# Reviewing a minibinder for an ArnR1-like winged helix-turn-helix protein

The target is an ArnR1-like winged helix-turn-helix domain-containing protein, possibly represented here by a single domain.

Target sequence: MKRSRLEIEMLILELIRDHYTPSYAMERYRGTLGTHIAQRANLSWKQLQKFIERFKMLGLIEETREVSSRARRSYVITEKGKLALDTYKYLKFLLGHTGDQ

The site is mostly helical, drawing on the target's Arg5 to Met10, Arg54 to Leu60 and Lys80 to His97. The binder was a 72-residue helical miniprotein.

Starting design: QSKKRKEAKKYFPELIELFIEGDNEEEFERAANKLKELYKDNPEAQEGLKYAIEIYKSFMEAQKKAKEEKKQ

Predicted complex (target, then binder):
């Protein structure tokens, strides 16, 4: 079944909030690696970059500054991003249960 | 019913997208009010939607103050 844009957006935010990063990379990166987000969300790099750039523009995430031009990109969630994700999950639960019966 | 579910599938994503965009309070409240009407006989949904409106307004007020301070 095709995933909605909103479901993809919230999955990406959740992966970033949860700081999914392999143990071998945790000492080098303080955020969630973009390549791991793409893998876990089943997105091409190009698709992921569109979401990431919009999320950065809207203030939902920030790119970590410790990365050189050759280092892998990593991201952290902002307070706005946490509020958006929490509001989504809360309402989805309430409306999904009540909307059916 | 099926109509209620179809309308909820329209307005719920719209509400969340308007939340993250944060630039159209009137449309956010309209979407929230549509959902409140759809779930008018569910007190938990009413409280949840009221909560979302309050958080949205609080966040927008904080961003507005931050922009004013930045201009200093």
């Amino acid at each position: 079944m095709k995933r909605s844009r909103l479901e993809i957006e919230m999955l990406i935010l959740e992966l970033i909030r949860d700081h999914y990063t392999p143990s071998y990379a945790m000492e080098r990166y303080r955020g969630t690696l973009g390549t791991h987000i793409a893998q876990r969300a089943n997105l091409s790099w190009k698709q992921l970059q569109k979401f990431i750039e919009r999320f950065k523009m809207l203030g939902l995430i920030e790119e970590t500054r410790e990365v050189s031009s050759r280092a892998r990109r990593s991201y952290v969630i902002t307070e706005k991003g946490k509020l958006a994700l929490d509001t989504y999950k809360y309402l989805k639960f309430l409306l999904g249960h009540t909307g059916d019966q | 019913q099926s109509k209620k579910r179809k309308e909820a599938k329209k307005y719920f994503p719209e509400l969340i997208e308007l939340f993250i965009e944060g630039d159209n309070e009137e449309e956010f409240e309209r979407a929230a009010n549509k959902l409140k009407e759809l779930y008018k006989d569910n007190p938990e949904a009413q409280e949840g939607l009221k909560y979302a409106i309050e958080i949205y307004k609080s966040f927008m007020e904080a961003q507005k103050k931050a922009k004013e301070e930045k201009k200093q």

All structures and binding effects described here were computed, not measured. Each trial made one substitution in the parent, meaning the best design up to that point.

## L49F

The predicted change in binding for L49F was negligible. Leu49, on binder helix 3, lay against target Leu91, and phenylalanine kept that contact while also reaching target Leu95. The larger side chain fitted without evident benefit and was not kept.

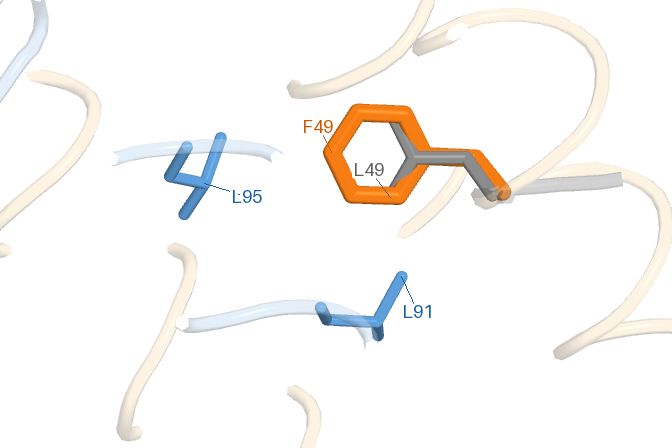
L49F beside target Leu91 and Leu95, with the old side chain in gray, the new one in orange and target residues in blue. The close-ups each come from a single predicted structure, whose polar contacts are dashed; some don't hold up in repeat predictions, and the text doesn't count them.

## R5L

R5L came out with far poorer predicted binding. Arg5, on binder helix 1, only grazed target Asp100, yet the leucine variant could not be placed reliably on the target. Charge or helix solvation may have mattered, but so faint a contact does not explain the loss.

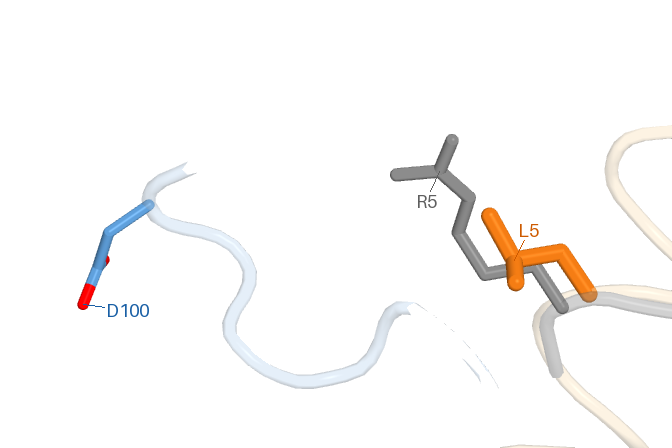
R5L and target Asp100.

## A52G

Compared with the parent, A52G produced much looser modelled binding. Ala52, on binder helix 3, brushed target Thr87 and Leu91. Glycine held no lasting contact, and binder Leu49 also lost target Leu91. Removing the methyl group may have left a gap or made the helix too flexible.

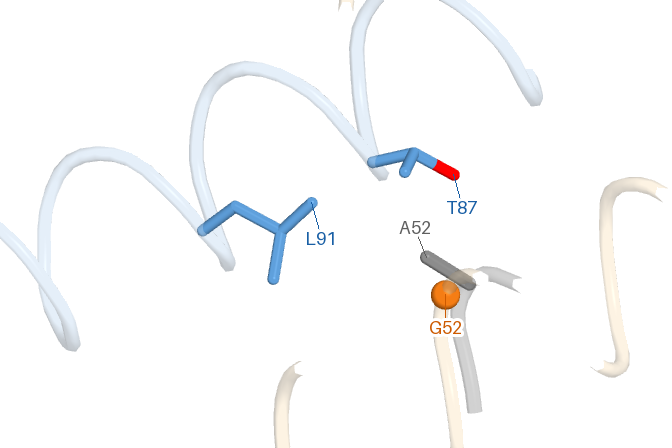
A52G with target Thr87 and Leu91.

## K4I

The K4I variant was expected to bind about as tightly as the parent. Lys4, on binder helix 1, skimmed target Thr98, while isoleucine made no consistent contact. The position appeared peripheral, and lysine stayed.

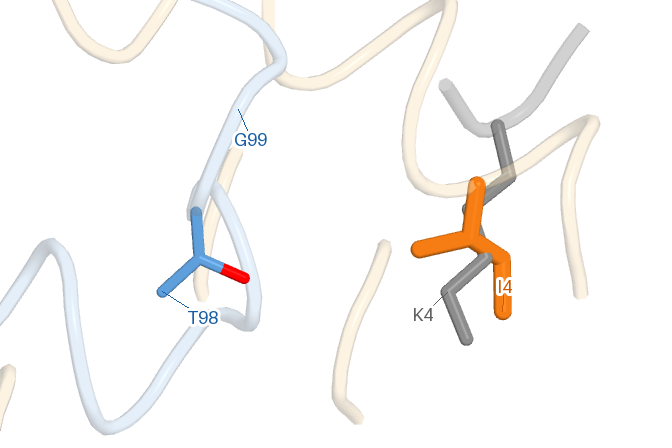
K4I near target Thr98 and Gly99.

## I55L

For I55L, the computed binding was essentially unchanged. Both isomers at this position on binder helix 3 rested on target Leu83, suggesting that the contact accepted either branching pattern. Isoleucine was retained.

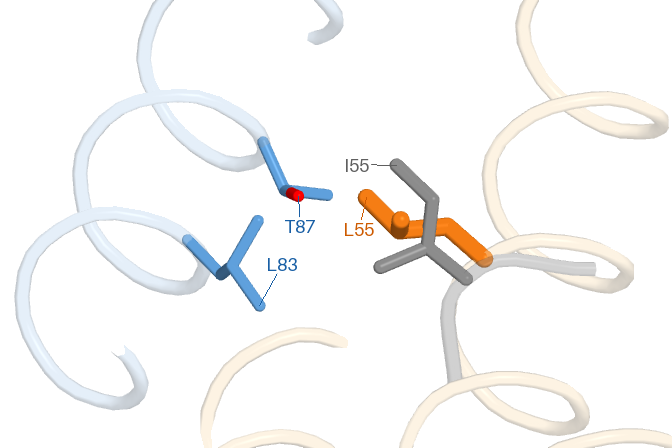
I55L with target Leu83 and Thr87.

## Y39V

The result for Y39V was poorer predicted binding. Tyr39, on binder helix 2, packed against target Leu95 and hydrogen-bonded to its backbone. Valine, shorter and without a hydroxyl, scarcely reached that residue. The trial could not separate the cost of lost packing from that of the lost bond.

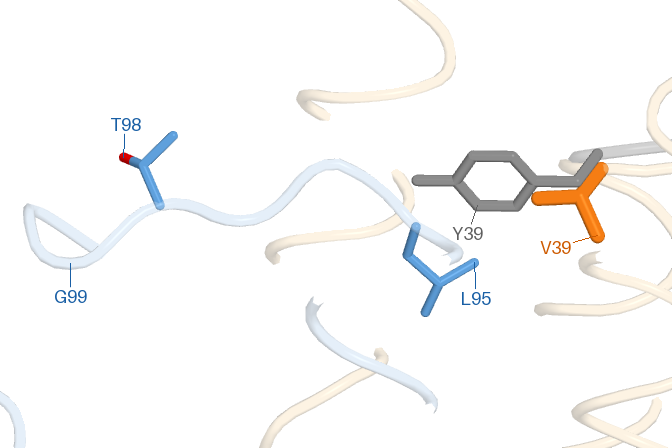
Y39V near target Leu95, Thr98 and Gly99.

## L49E

Relative to the parent, L49E gave far looser computed binding. Binder Leu49 had covered target Leu91, and with glutamate no dependable binding arrangement emerged. Burying a carboxylate against leucine is costly, which probably explains why this failed where phenylalanine was tolerated.

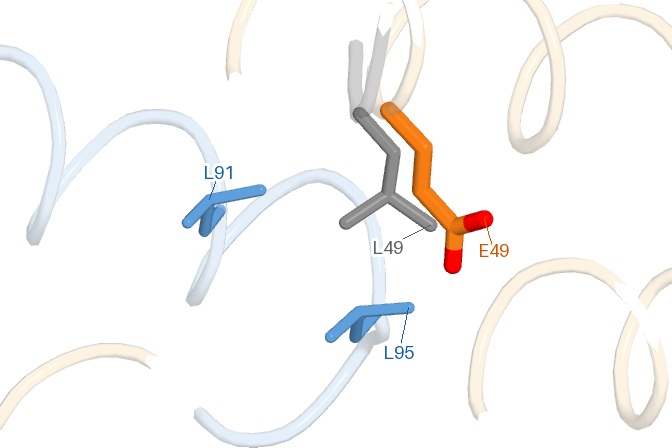
L49E with target Leu91 and Leu95.

## L15R

The L15R variant was expected to bind much more weakly. Leu15, on binder helix 1, made only glancing contact with target Leu91, and the arginine variant had no convincing placement. A long, charged side chain may have disturbed the binder's own packing or the nonpolar surface nearby.

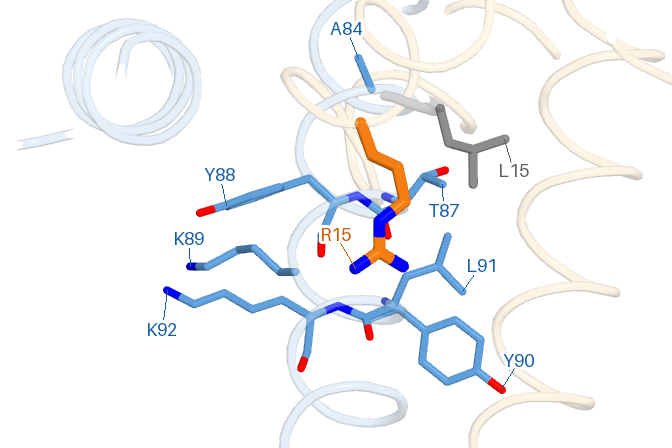
L15R overlaid on the parent's pose, with target Ala84 and Thr87 through Lys92.

## E21W

Predicted binding fell sharply with E21W. Glu21, on binder helix 1, formed a salt bridge with target Arg54, whereas the tryptophan variant yielded no trustworthy complex. Either the missing negative charge or the added bulk could have been responsible.

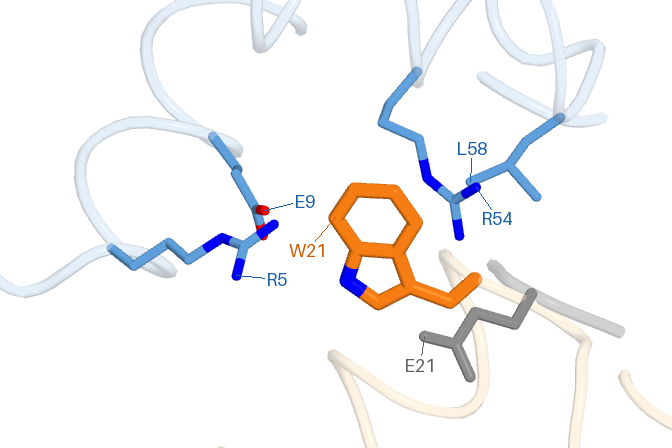
E21W with target Arg5, Glu9, Arg54 and Leu58.

## Y56F

Y56F came out with improved predicted binding. Tyr56, on binder helix 3, had no stable contact with the target, but phenylalanine settled against target Thr87. Removing the hydroxyl plausibly let the ring sit in a mostly nonpolar environment. The gain came even though binder Tyr39 lost its hydrogen bond to the backbone of target Leu95. This variant became the parent.

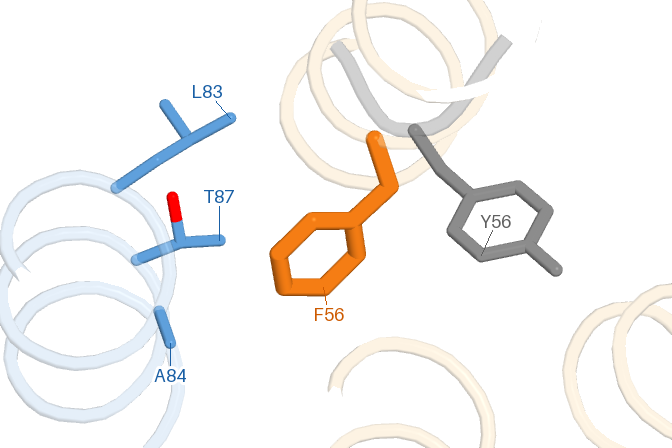
Y56F beside target Leu83, Ala84 and Thr87.

## F59I

Against the new parent, F59I produced equivalent modelled binding. Phe59, on binder helix 3, packed against target Lys80 and Leu83, and isoleucine did likewise, so an aromatic ring seemed unnecessary. Binder Tyr39 regained its hydrogen bond without a net benefit, and Phe59 stayed.

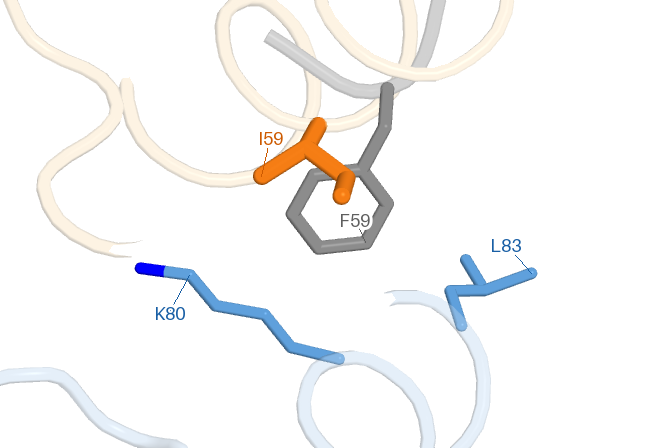
F59I with target Lys80 and Leu83.

## F19T

The F19T variant was expected to bind far more weakly than the parent. Phe19, on binder helix 1, lay across target Lys80, Leu83 and Ala84. With threonine, the binder's position became uncertain. This small, polar, beta-branched residue probably supplied too little hydrophobic surface, and it is also a poor helix former.

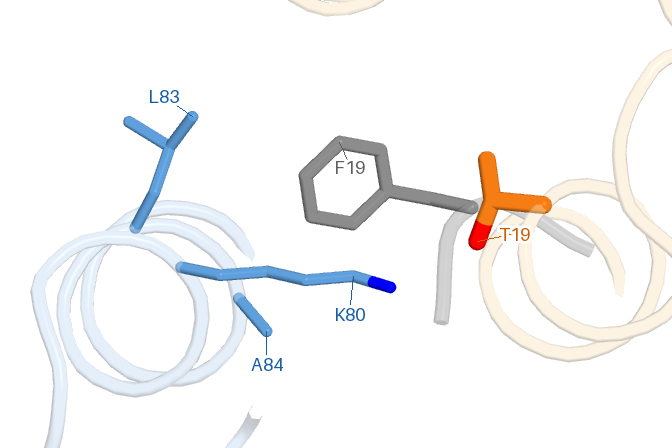
F19T overlaid on the parent's pose, with target Lys80, Leu83 and Ala84.

## F19L

The predicted change for F19L was an increase in binding. Leucine exchanged the ring's contacts with target Lys80, Leu83 and Ala84 for packing on target Thr87. Elsewhere, binder Phe12 gained contact with target Leu95, and binder Tyr39 recovered its hydrogen bond to that residue's backbone. A smaller but still hydrophobic side chain may have let the binder seat better. F19L joined Y56F in the parent.

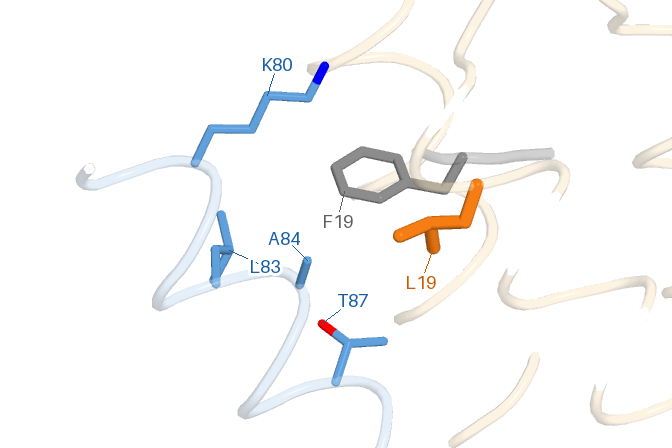
F19L with target Lys80, Leu83, Ala84 and Thr87.

## L49I

The outcome of L49I was far poorer predicted binding. Unlike Leu49, isoleucine did not hold contact with target Leu91, and the binder shifted. Binder Phe12 left target Tyr88 and Lys92, and binder Tyr39 lost its hydrogen bond. New contacts, from binder Ile16, Gly22 and Ile55 to target Thr87, Lys80 and Leu94 respectively, did not compensate. Since phenylalanine had been tolerated in an earlier parent, branching close to the backbone was a likelier problem than size.

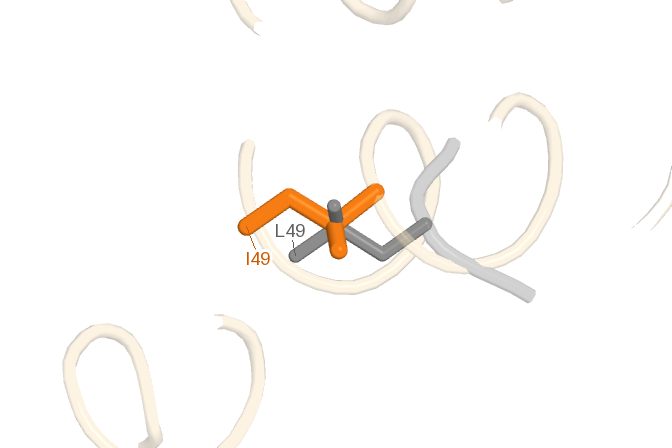
L49I, with the parent binder overlaid on the new pose and no target residue close enough to draw.

## F59I with Leu19 in place

In this parent, F59I again produced comparable computed binding. Binder Phe59 now covered target Lys80, Leu83 and Ala84, while isoleucine kept only Lys80. A new hydrogen bond from binder Gln63 to target Lys80 may have offset the reduced packing. The substitution was not adopted.

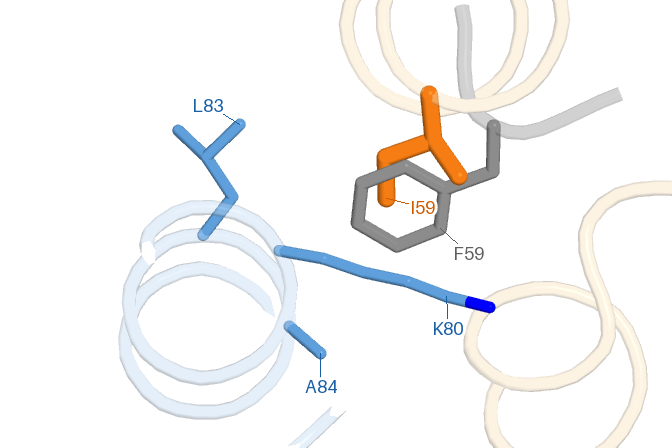
F59I with target Lys80, Leu83 and Ala84.

## L19E

The L19E variant was expected to bind much less tightly. Binder Leu19 had rested on target Thr87, and glutamate left the complex without a reliable pose. Together with the threonine result, this suggested that the position needed a substantial nonpolar side chain.

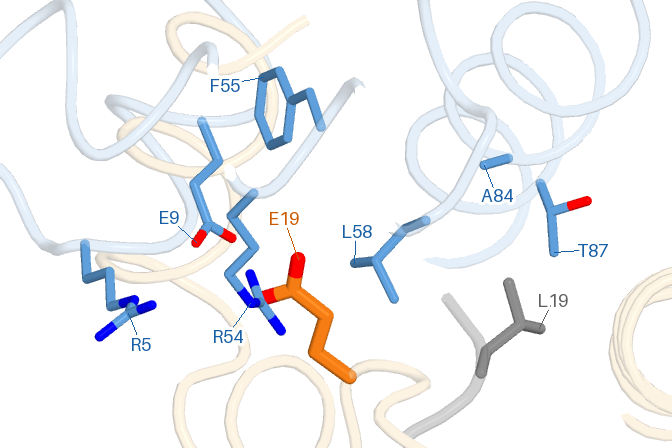
L19E overlaid on the parent's pose, with target Arg5, Glu9, Arg54, Phe55, Leu58, Ala84 and Thr87.

## A52R

Modelled binding dropped steeply with A52R. Binder Ala52 by now packed against target Leu91. Arginine instead formed a salt bridge with target Asp86 and lay against target Thr87 and Tyr90, and the binder moved. Binder Arg5, Lys9 and Ile16 gained contacts with target Asp100, Leu95 and Thr87 respectively, but binder Tyr39 lost target Leu95 and binder Leu49 lost target Leu91. Arginine was probably too large for the original arrangement, and the new salt bridges did not repay the disruption.

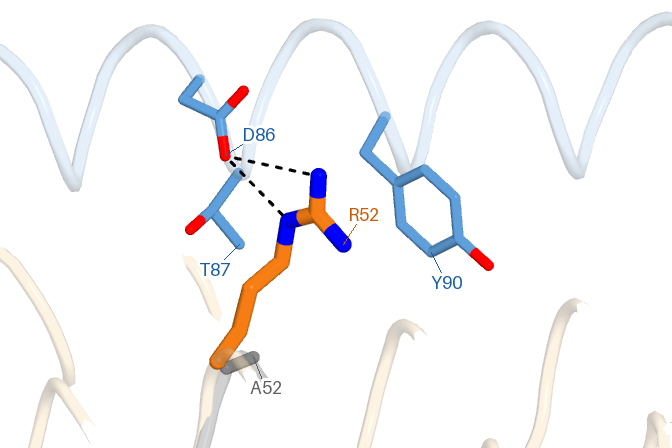
A52R with target Asp86, Thr87 and Tyr90, the parent binder overlaid on the new pose.

## P13V

P13V left predicted binding about where it was. Proline and valine at this position on binder helix 1 both packed against target Leu6, so a compact nonpolar side chain seemed sufficient. Proline remained.

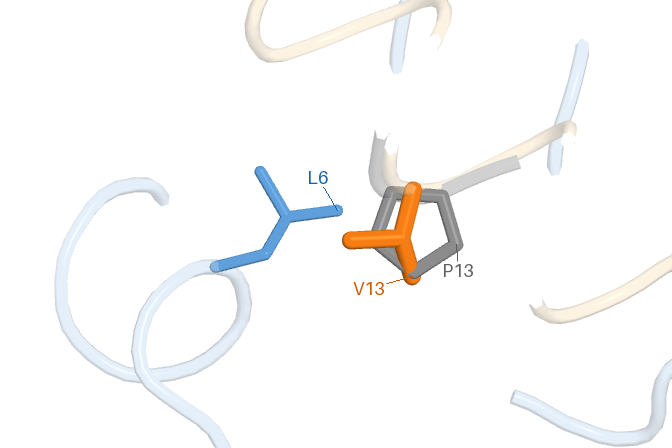
P13V and target Leu6.

## A52S

Compared with the parent, A52S produced similar modelled binding. Where binder Ala52 packed against target Leu91, serine only lightly touched target Thr87 and Leu91. Set beside glycine and arginine, this pointed to a need for a small side chain. Alanine was kept.

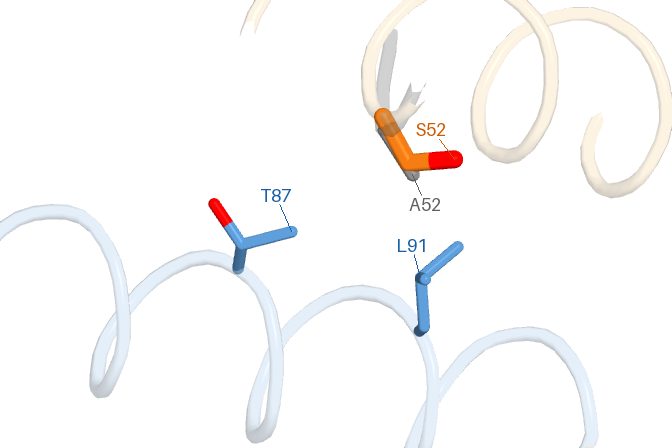
A52S with target Thr87 and Leu91.

## The resulting design

The best design carried Y56F and F19L. It was predicted to bind far better than the start, with a confidently modelled interface.

Final design: QSKKRKEAKKYFPELIELLIEGDNEEEFERAANKLKELYKDNPEAQEGLKYAIEIFKSFMEAQKKAKEEKKQ

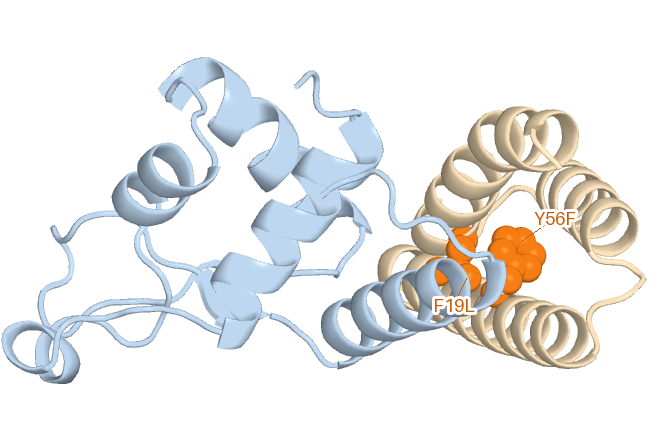
The whole final complex, with the target in pale blue, the binder in pale orange and the substituted side chains as orange spheres.

## What this target wants

The predictions favored nonpolar coverage of the target helix running from Lys80 to Leu95. On the binder, position 19 did best with leucine, position 49 accepted leucine or phenylalanine, and position 52 needed alanine or serine. Phenylalanine beat tyrosine at 56, although its contact with target Thr87 was not evident in the final model. Tyrosine beat valine at 39, beside target Leu95. Binder positions 13, 55 and 59 tolerated the nonpolar replacements tried.

Binder Phe12 spanned target Leu6, Tyr88, Leu91, Lys92, Leu95 and His97. Binder Ile16 met target Leu6 and Tyr88, binder Ile20 met Leu58 and Leu60, and binder Tyr51 met Thr87 and Tyr90. These positions went untested, as did binder Glu17, which paired with target Arg54 but sat near the like charge of target Glu9.

The predictions also favored keeping binder Glu21 opposite target Arg54, and keeping binder Arg5 and Leu15 despite their faint contacts. They argued against charged residues at binder positions 15, 19, 49 and 52, beta-branched residues at 19 and 49, and glycine at 52. Both substitutions that shifted the binder lowered predicted binding sharply, despite the new contacts they made.